# A nanobody against an archaeal glyoxalase: substitutions at the interface

The target is a glyoxalase from Archaea, and the sequence shown may be only one domain of it. Enzymes of this family are best known for helping to detoxify methylglyoxal. The binder is a nanobody of 120 residues.

Target sequence: MKHPVYHSCVLLVEDVEKSKHFYNVVLGQKIVMDFGENLGFEGGLAIWNKDYALNLIFHENAKKLNVGTNNLEIYFETEDLDDLYERLVKENVTVIHPITEPPWGQRGFRIRDPDGHIVEFGEPMETTVRRLNMQGLSLEEIAKKSMMPMEFIKMALNKQ

Starting nanobody sequence: QVQLQESGGGLVQAGGSLRLSCAASGSIRSIIIIGWYRQAPGKEREFVAGITRDGGVMYADSVKGRFTISRDNDTVYLQMNSLKPEDTAVYYCAAFMWFPPHNGGYKFYWGQGTQVTVSS

Folding the sequences together gives this model.
């Protein structure tokens, strides 16, 4: 039996132009399809006008539907975590939490998009490994904390 | 979700050269390492060379100076020079995909392997 293959996640949004500006202009995501009420970004994220989508899917039942709750999050990586955070704060984006470091060492933060969807930004694990090494952790301590394979750690540190 | 296709194996005389290729497709944005492992008959699979998405490289001591790993977009190459009979093995492309623990953690993906035979 062949299983389904994941391709994309579609966000239902109130204002397509506002969300397009946020993902394309503010977050730099490349548009690969634009059908007006529905557009897709490189990598598989898409947005779709909420009213259009709900009417298409549910017909006469669309008016009975409420927007959901905090049920999902979207994950991006950036090498410029601090700069992105500062820029988003200046644009008055709703911040869920500031830059923090969870137990595996990867720094990150969370915000809300224009419709309240949770968006997470994290640094690449190469950056995390290099920072842990600069803090004095041994390769084995880095492996235990970050849960990265030793081969990755050695390559990220590149000590040929 | 990730598919790895190897090519470039074959039979070569000692001292010769081969170039292996590994094309990655599918959900490749979260792959943080692509590399090569090899397995000779009766032996355990061993690391040969790897490259990170930002260009960091590592080689096994047994191949340093003879093998070069490189990357062009979604394809990783292993240039193998000065081949020895001891390099005879099935060479496997491998990819390490990683997400934060709350997003699924990690997974290794393996190619089907390509045979390299070095005759004396």
């Amino acid at each position: 039996m062949k299983h389904p293959v994941y391709h994309s996640c579609v966000l239902l949004v109130e204002d397509v132009e506002k969300s397009k500006h946020f993902y394309n202009v503010v977050l730099g995501q490349k548009i690969v399809m634009d059908f007006g009420e529905n557009l897709g970004f490189e990598g598989g994220l898409a947005i779709w006008n909420k009213d259009y989508a709900l009417n298409l899917i549910f017909h006469e039942n669309a008016k009975k539907l409420n927007v959901g709750t905090n049920n999902l999050e979207i994950y991006f990586e950036t090498e410029d975590l601090d700069d992105l955070y500062e820029r988003l704060v200046k644009e008055n984006v709703t911040v869920i939490h500031p830059i923090t470091e969870p137990p595996w060492g990867q720094r990150g933060f969370r915000i809300r998009d224009p419709d309240g969807h949770i968006v997470e930004f994290g640094e690449p694990m190469e950056t995390t490994v290099r920072r842990l090494n600069m803090q004095g952790l041994s390769l084995e301590e880095i492996a235990k904390k970050s849960m990265m394979p030793m081969e990755f750690i050695k390559m990220a540190l590149n000590k040929q | 979700q990730v598919q790895l296709q190897e090519s470039g194996g074959g039979l070569v005389q000692a001292g010769g050269s081969l170039r292996l290729s590994c094309a990655a497709s599918g959900s490749i944005r979260s792959i943080i390492i692509i590399g090569w492992y090899r397995q000779a008959p009766g032996k355990e699979r061993e690391f040969v060379a790897g490259i990170t998405r930002d260009g960091g490289v590592m080689y096994a001591d047994s191949v340093k100076g003879r093998f070069t790993i490189s990357r062009d977009n979604d394809t990783v190459y292993l240039q193998m020079n000065s081949l020895k009979p001891e390099d005879t093995a099935v060479y496997y492309c491998a990819a390490f995909m990683w997400f934060p623990p709350h997003n699924g953690g990690y997974k290794f993906y393996w190619g089907q392997g390509t045979q390299v035979t070095v005759s004396s």

Numbering runs sequentially along each chain, not by an antibody scheme. The target's site has a greasy patch, centered on F152 and M155 and continuing through M148 and P149, with W104 nearby. Around it lie acidic residues (E77, E79, E120, E126, E151) and basic ones (R110, R130, K154, K159). In the starting model, the binder's I32, I33, T52 and M58 met the greasy patch, R53 and D54 paired with charged residues, and CDR3 reached M148 and W104.

Structures and outcomes here are all computed: a structure prediction model's score for the interface, not a laboratory assay, labels each design. Each was compared with the running best at that point.

1. The first design carried I33Y, in the binder's CDR1. Computed binding went up, and the substitution was kept. I33 had packed against the target's F152 and M155. Y33 held both, added contact with E151 and formed a hydrogen bond to it. The larger aromatic side chain probably helped by covering more of the greasy patch, though this design alone cannot separate the ring from the hydroxyl.

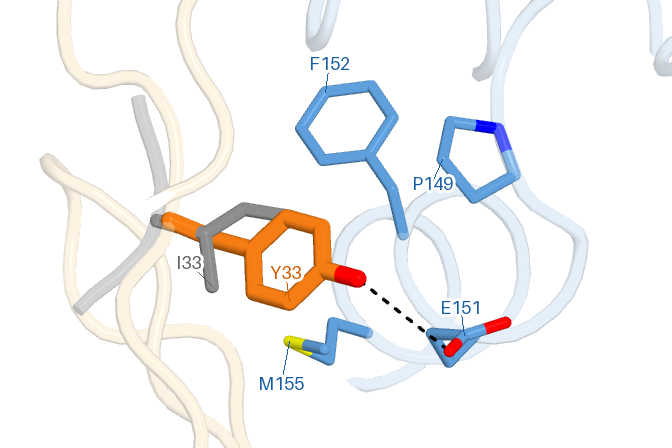
Close-up of I33Y, with the old side chain gray, the new one orange, and the target's P149, E151, F152 and M155 blue. Dashes in these pictures mark polar contacts in a single prediction; the description keeps to bonds found in a majority of the models.

2. R53F replaced a charged CDR2 residue with an aromatic one. The result was a predicted loss, so R53 stayed. The arginine had made salt bridges with the target's E77 and E126, whereas F53 found no lasting contact. A neutral ring cannot replace a positive charge between two acids, which is the likely reason.

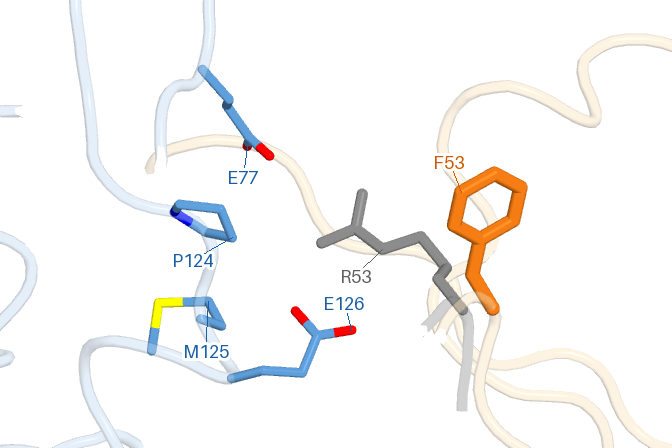
Close-up of R53F near the target's E77, P124, M125 and E126.

3. G56H put a bulky side chain where CDR2 had a glycine. Computed binding fell sharply, and the substitution was dropped. G56 had sat close to the target's M155, N158 and K159 with only light contact. With histidine there, the model gave no reliable placement of the binder, so the new contacts cannot be read. Lack of room for a side chain is a plausible cause.

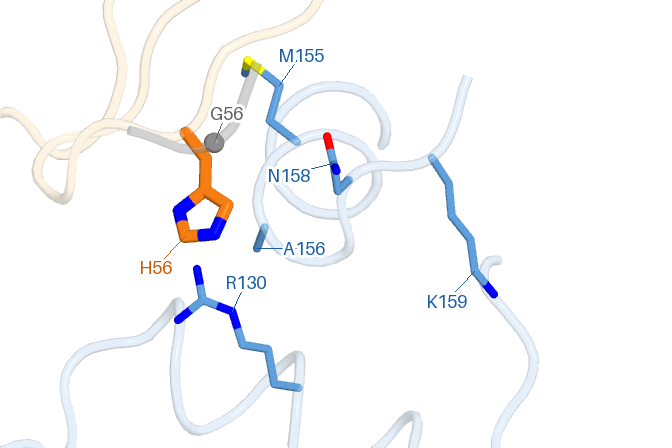
Close-up of G56H beside the target's R130, M155, A156, N158 and K159.

4. D54P changed an acidic CDR2 residue to proline. A large predicted loss followed, and D54 was retained. The aspartate had formed salt bridges with the target's R130 and K159, despite lying near the like-charged E79 and E126. Proline carries no charge to pair with those basic residues, which may explain much of the drop. Again the binder's position could not be modelled dependably.

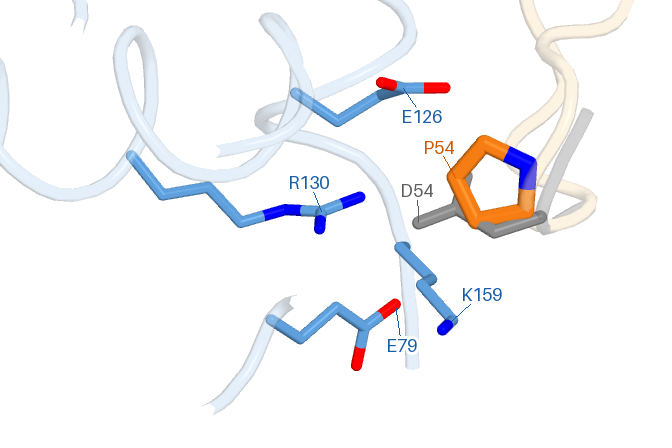
Close-up of D54P, laid onto the earlier design's pose, with the target's E79, E126, R130 and K159.

5. P101L exchanged one nonpolar CDR3 residue for another. Computed binding was essentially unchanged, and the running best stood. P101 had only grazed the target's E73, W104, Q106 and E120, and L101 made no stable contact of its own. The neighboring H102 now packed against W104. With so little contact at stake, a flat result is unsurprising.

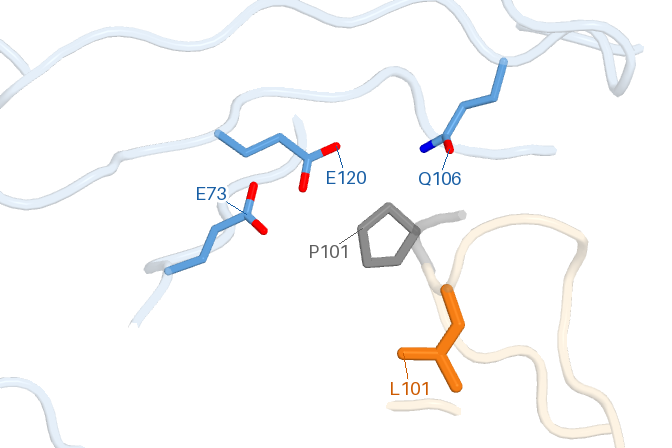
Close-up of P101L near the target's E73, Q106 and E120.

6. Two substitutions came together: I32L in CDR1 and P101R in CDR3. The pair brought a predicted gain and became the running best. I32 had packed on the target's F152; L32 kept that contact and added M125. R101 formed salt bridges with E73 and E120, where proline had made only slight contact. Both changes look favorable on the model, but this design cannot divide the credit between them.

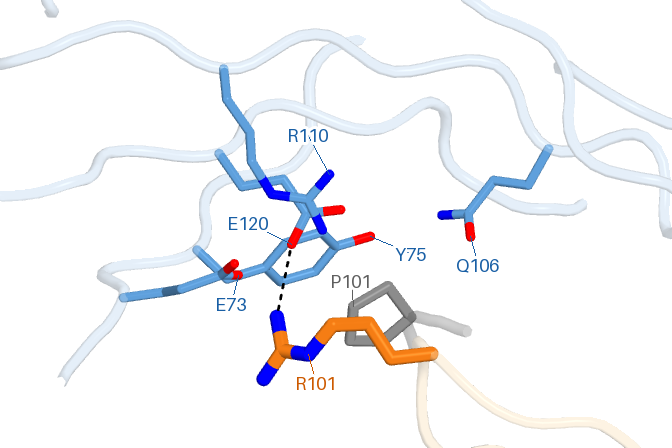
Close-up of P101R with the target's E73, Y75, Q106, R110 and E120.

7. Y33L returned CDR1 position 33 to an aliphatic side chain. Computed binding dropped steeply, so Y33 remained. Leucine still packed on the target's F152 and M155, so those contacts do not account for the fall; loss of the aromatic ring is the likelier reason. Elsewhere, M58 lost its packing on E151 and V57 lost a backbone hydrogen bond with N158, while R29 gained contact with G43.

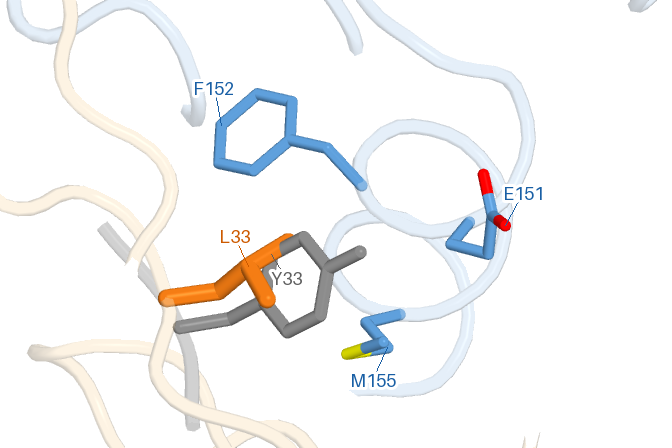
Close-up of Y33L against the target's E151, F152 and M155.

8. Y33F kept the ring at that position but removed its hydroxyl. The prediction barely moved, and the tyrosine was kept. F33 packed on the target's F152 and M155, as Y33 had, and also touched P149 and E151. The binder's N103 gained contact with W104. The hydroxyl therefore seems dispensable, and the aromatic surface the more important feature.

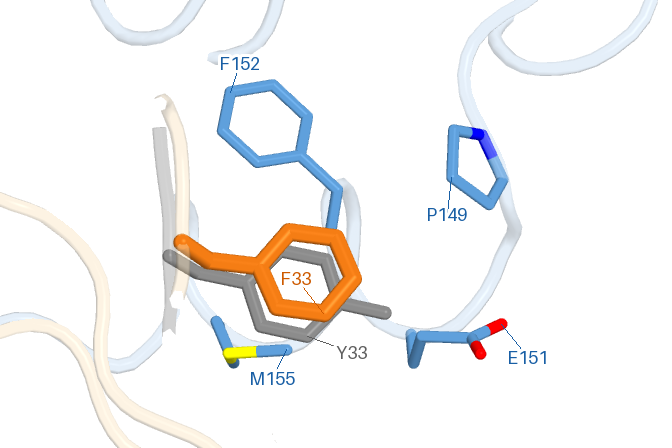
Close-up of Y33F with the target's P149, E151, F152 and M155.

9. G55S in CDR2 was combined with F96Y in CDR3. Computed binding held level, and neither substitution was carried forward. S55, like G55, made only light contact with the target's N158, K159 and Q160. Y96 kept F96's packing on P149 but lost M148, which L32 now reached. R53 also lost its packing on E126. The retained aromatic ring at position 96 may explain the small effect, though a joint result could hide opposing ones.

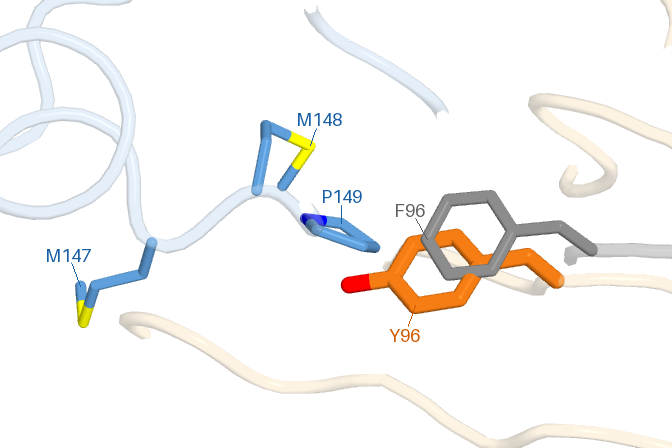
Close-up of F96Y near the target's M147, M148 and P149.

10. G56V tested a smaller side chain than histidine at the CDR2 glycine. This was a predicted loss, and the glycine stayed. V56 did pack on the target's M155, but F47 lost its contact with M155 and T52 its contact with F152. D54 also moved away from the like-charged E79. Added bulk probably disturbed the neighboring contacts more than the new one repaid.

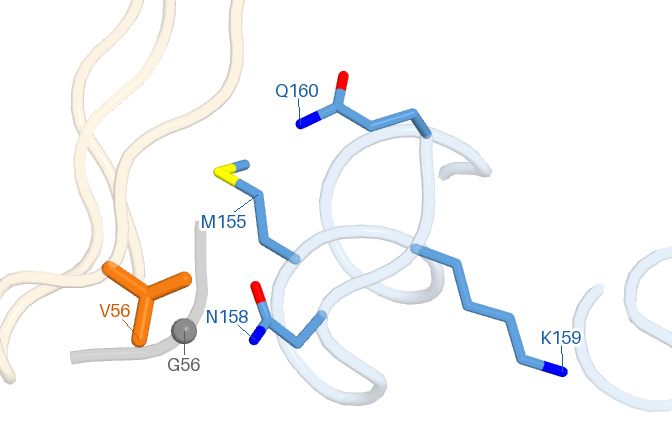
Close-up of G56V beside the target's M155, N158, K159 and Q160.

11. M58K placed a positive charge in CDR2. Computed binding went down, and the methionine was retained. M58 had packed on the target's E151, K154 and M155. K58 kept the last two but lost E151, and it now sat near the like-charged K154. That repulsion is a reasonable explanation. R53 also lost packing on E126.

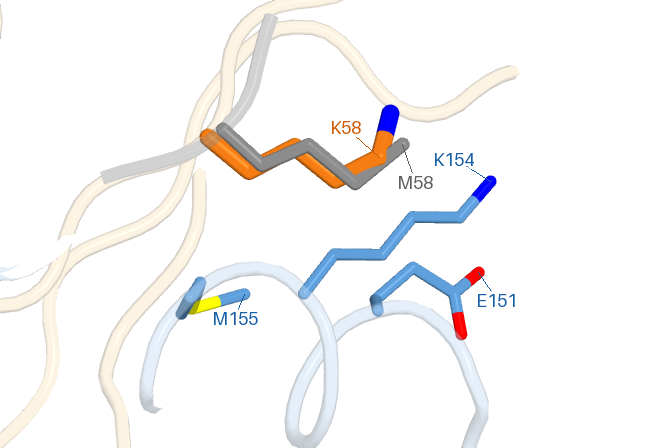
Close-up of M58K with the target's E151, K154 and M155.

12. M58A trimmed the same residue to a small nonpolar one. A predicted gain followed, and A58 entered the running best. Alanine still packed on the target's K154 and M155, though it gave up E151, and N103 gained contact with W104. Fewer direct contacts do not by themselves explain an improvement; a less crowded fit is one possibility.

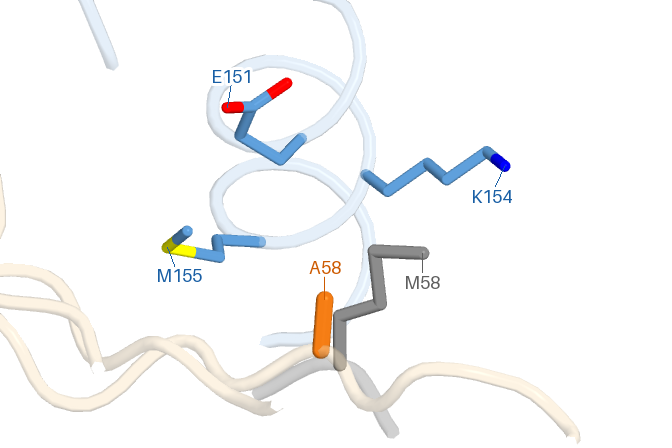
Close-up of M58A beside the target's E151, K154 and M155.

13. F108Y added a hydroxyl to an aromatic CDR3 residue. Computed binding stayed about where it was, so F108 was kept. Both side chains made only light contact with the target's P149 and E151. A small change at the margin of the interface would be expected to matter little.

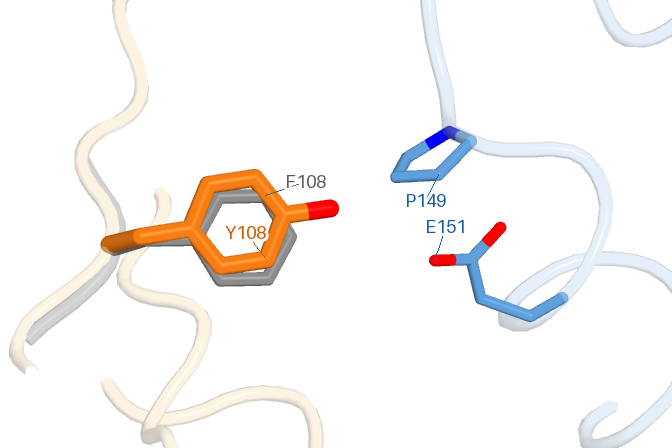
Close-up of F108Y near the target's P149 and E151.

14. Y33A and G56V were joined, one in CDR1 and one in CDR2. The outcome was a large predicted loss, and neither was adopted. A33 still touched the target's F152 and M155 but lost E151 and the hydrogen bond to it. V56 packed on N158, while F47, T52 and D54 each lost a contact. F96, Y106 and F108 gained some packing, evidently not enough. Losing the ring at 33 and adding bulk at 56 may both have contributed.

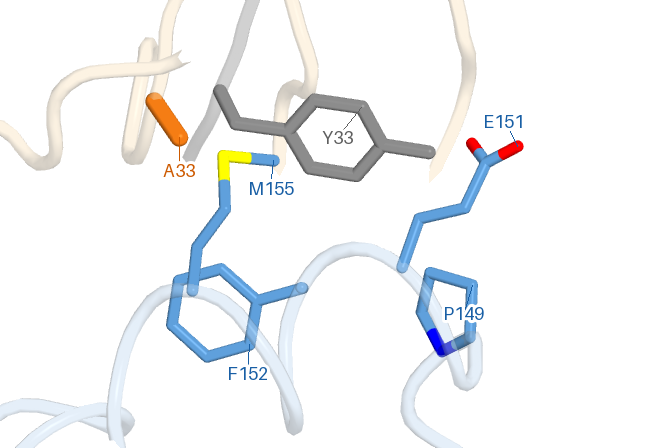
Close-up of Y33A with the target's P149, E151, F152 and M155.

15. D54W and V57Q both changed CDR2. Together they lowered computed binding, and the running best was unchanged. W54 packed on the target's E79, P124 and E126 but lost the aspartate's salt bridge with R130. Q57 kept a backbone hydrogen bond to N158 but lost packing on Q160. T52 gained a hydrogen bond to E126, while R53 lost its salt bridge there. The missing negative charge at 54 is a likely factor, though V57Q may share the blame.

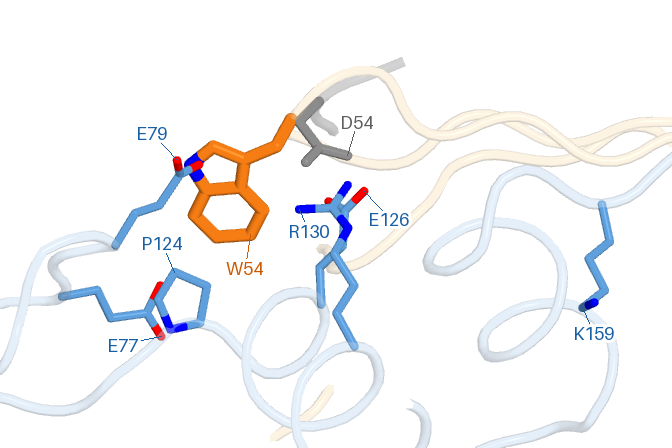
Close-up of D54W with the target's E77, E79, P124, E126, R130 and K159.

16. R101Y replaced the CDR3 arginine with a neutral aromatic residue. No real change was predicted, and R101 was kept. Arginine's salt bridges with the target's E73 and E120 disappeared, and Y101 made no lasting contact. Those charge pairs therefore seem to add little overall, perhaps because R101 also sat near the like-charged R110.

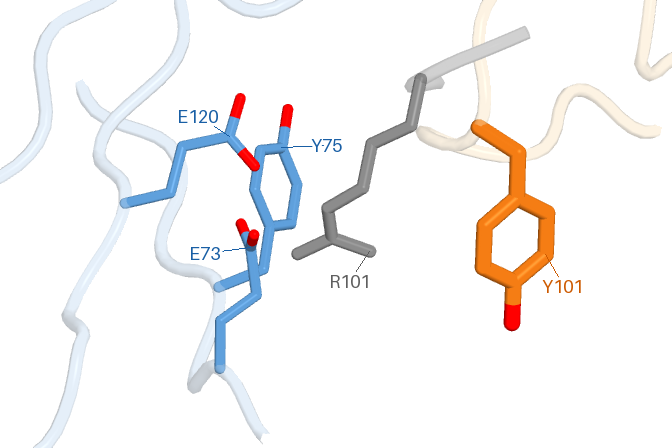
Close-up of R101Y near the target's E73, Y75 and E120.

17. A58V in CDR2 was paired with F96T in CDR3. Computed binding declined, and both were rejected. V58 kept alanine's contacts with the target's K154 and M155. T96 only skimmed P149, where F96 had packed on both M148 and P149. Y33 and Y37 also lost their hydrogen bonds to E151. The smaller, more polar residue at 96 is a likely contributor, but the pair leaves the effect of A58V unresolved.

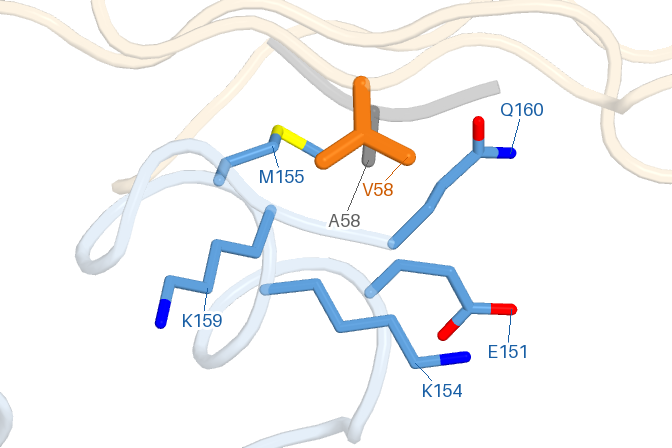
Close-up of A58V with the target's E151, K154, M155, K159 and Q160.

The overall best was the design from trial 12, which carried I32L, I33Y, M58A and P101R. It was predicted to bind far better than the starting nanobody, with moderate confidence in its modelled interface.

Final nanobody sequence: QVQLQESGGGLVQAGGSLRLSCAASGSIRSILYIGWYRQAPGKEREFVAGITRDGGVAYADSVKGRFTISRDNDTVYLQMNSLKPEDTAVYYCAAFMWFPRHNGGYKFYWGQGTQVTVSS

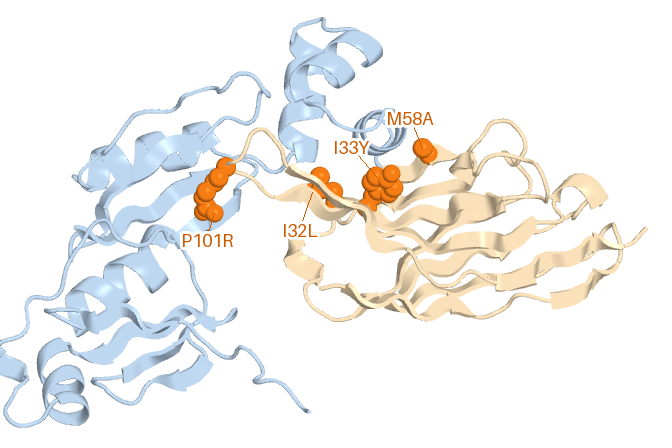
The whole final complex, with the target pale blue, the binder pale orange, and the side chains that differ from the start shown as orange spheres.

What this target wants from a binder, as far as the predictions go, is an aromatic side chain over its F152 and M155, with matched charges beside them. At binder position 33, tyrosine and phenylalanine were favored about equally; leucine fared much worse, as did alanine when joined with G56V. Position 53 favors a positive charge facing E77 and E126. Position 54 favors a negative charge facing R130 and K159: proline was strongly disfavored, and tryptophan did poorly alongside V57Q.

Position 56 is best left as glycine, since both larger residues tried there lowered the prediction. Position 58 favors a small nonpolar side chain; lysine, close to K154, is one to avoid, while valine was tested only together with F96T. At position 96, an aromatic residue against M148 and P149 looks preferable, although both tests there included a second substitution.

Other positions are more forgiving or less certain. Tyrosine did as well as phenylalanine at 108. Position 101 tolerated leucine in place of proline and tyrosine in place of arginine, so its salt bridges should not be counted on. Leucine at 32 came in with P101R, and its own share of that gain remains unknown.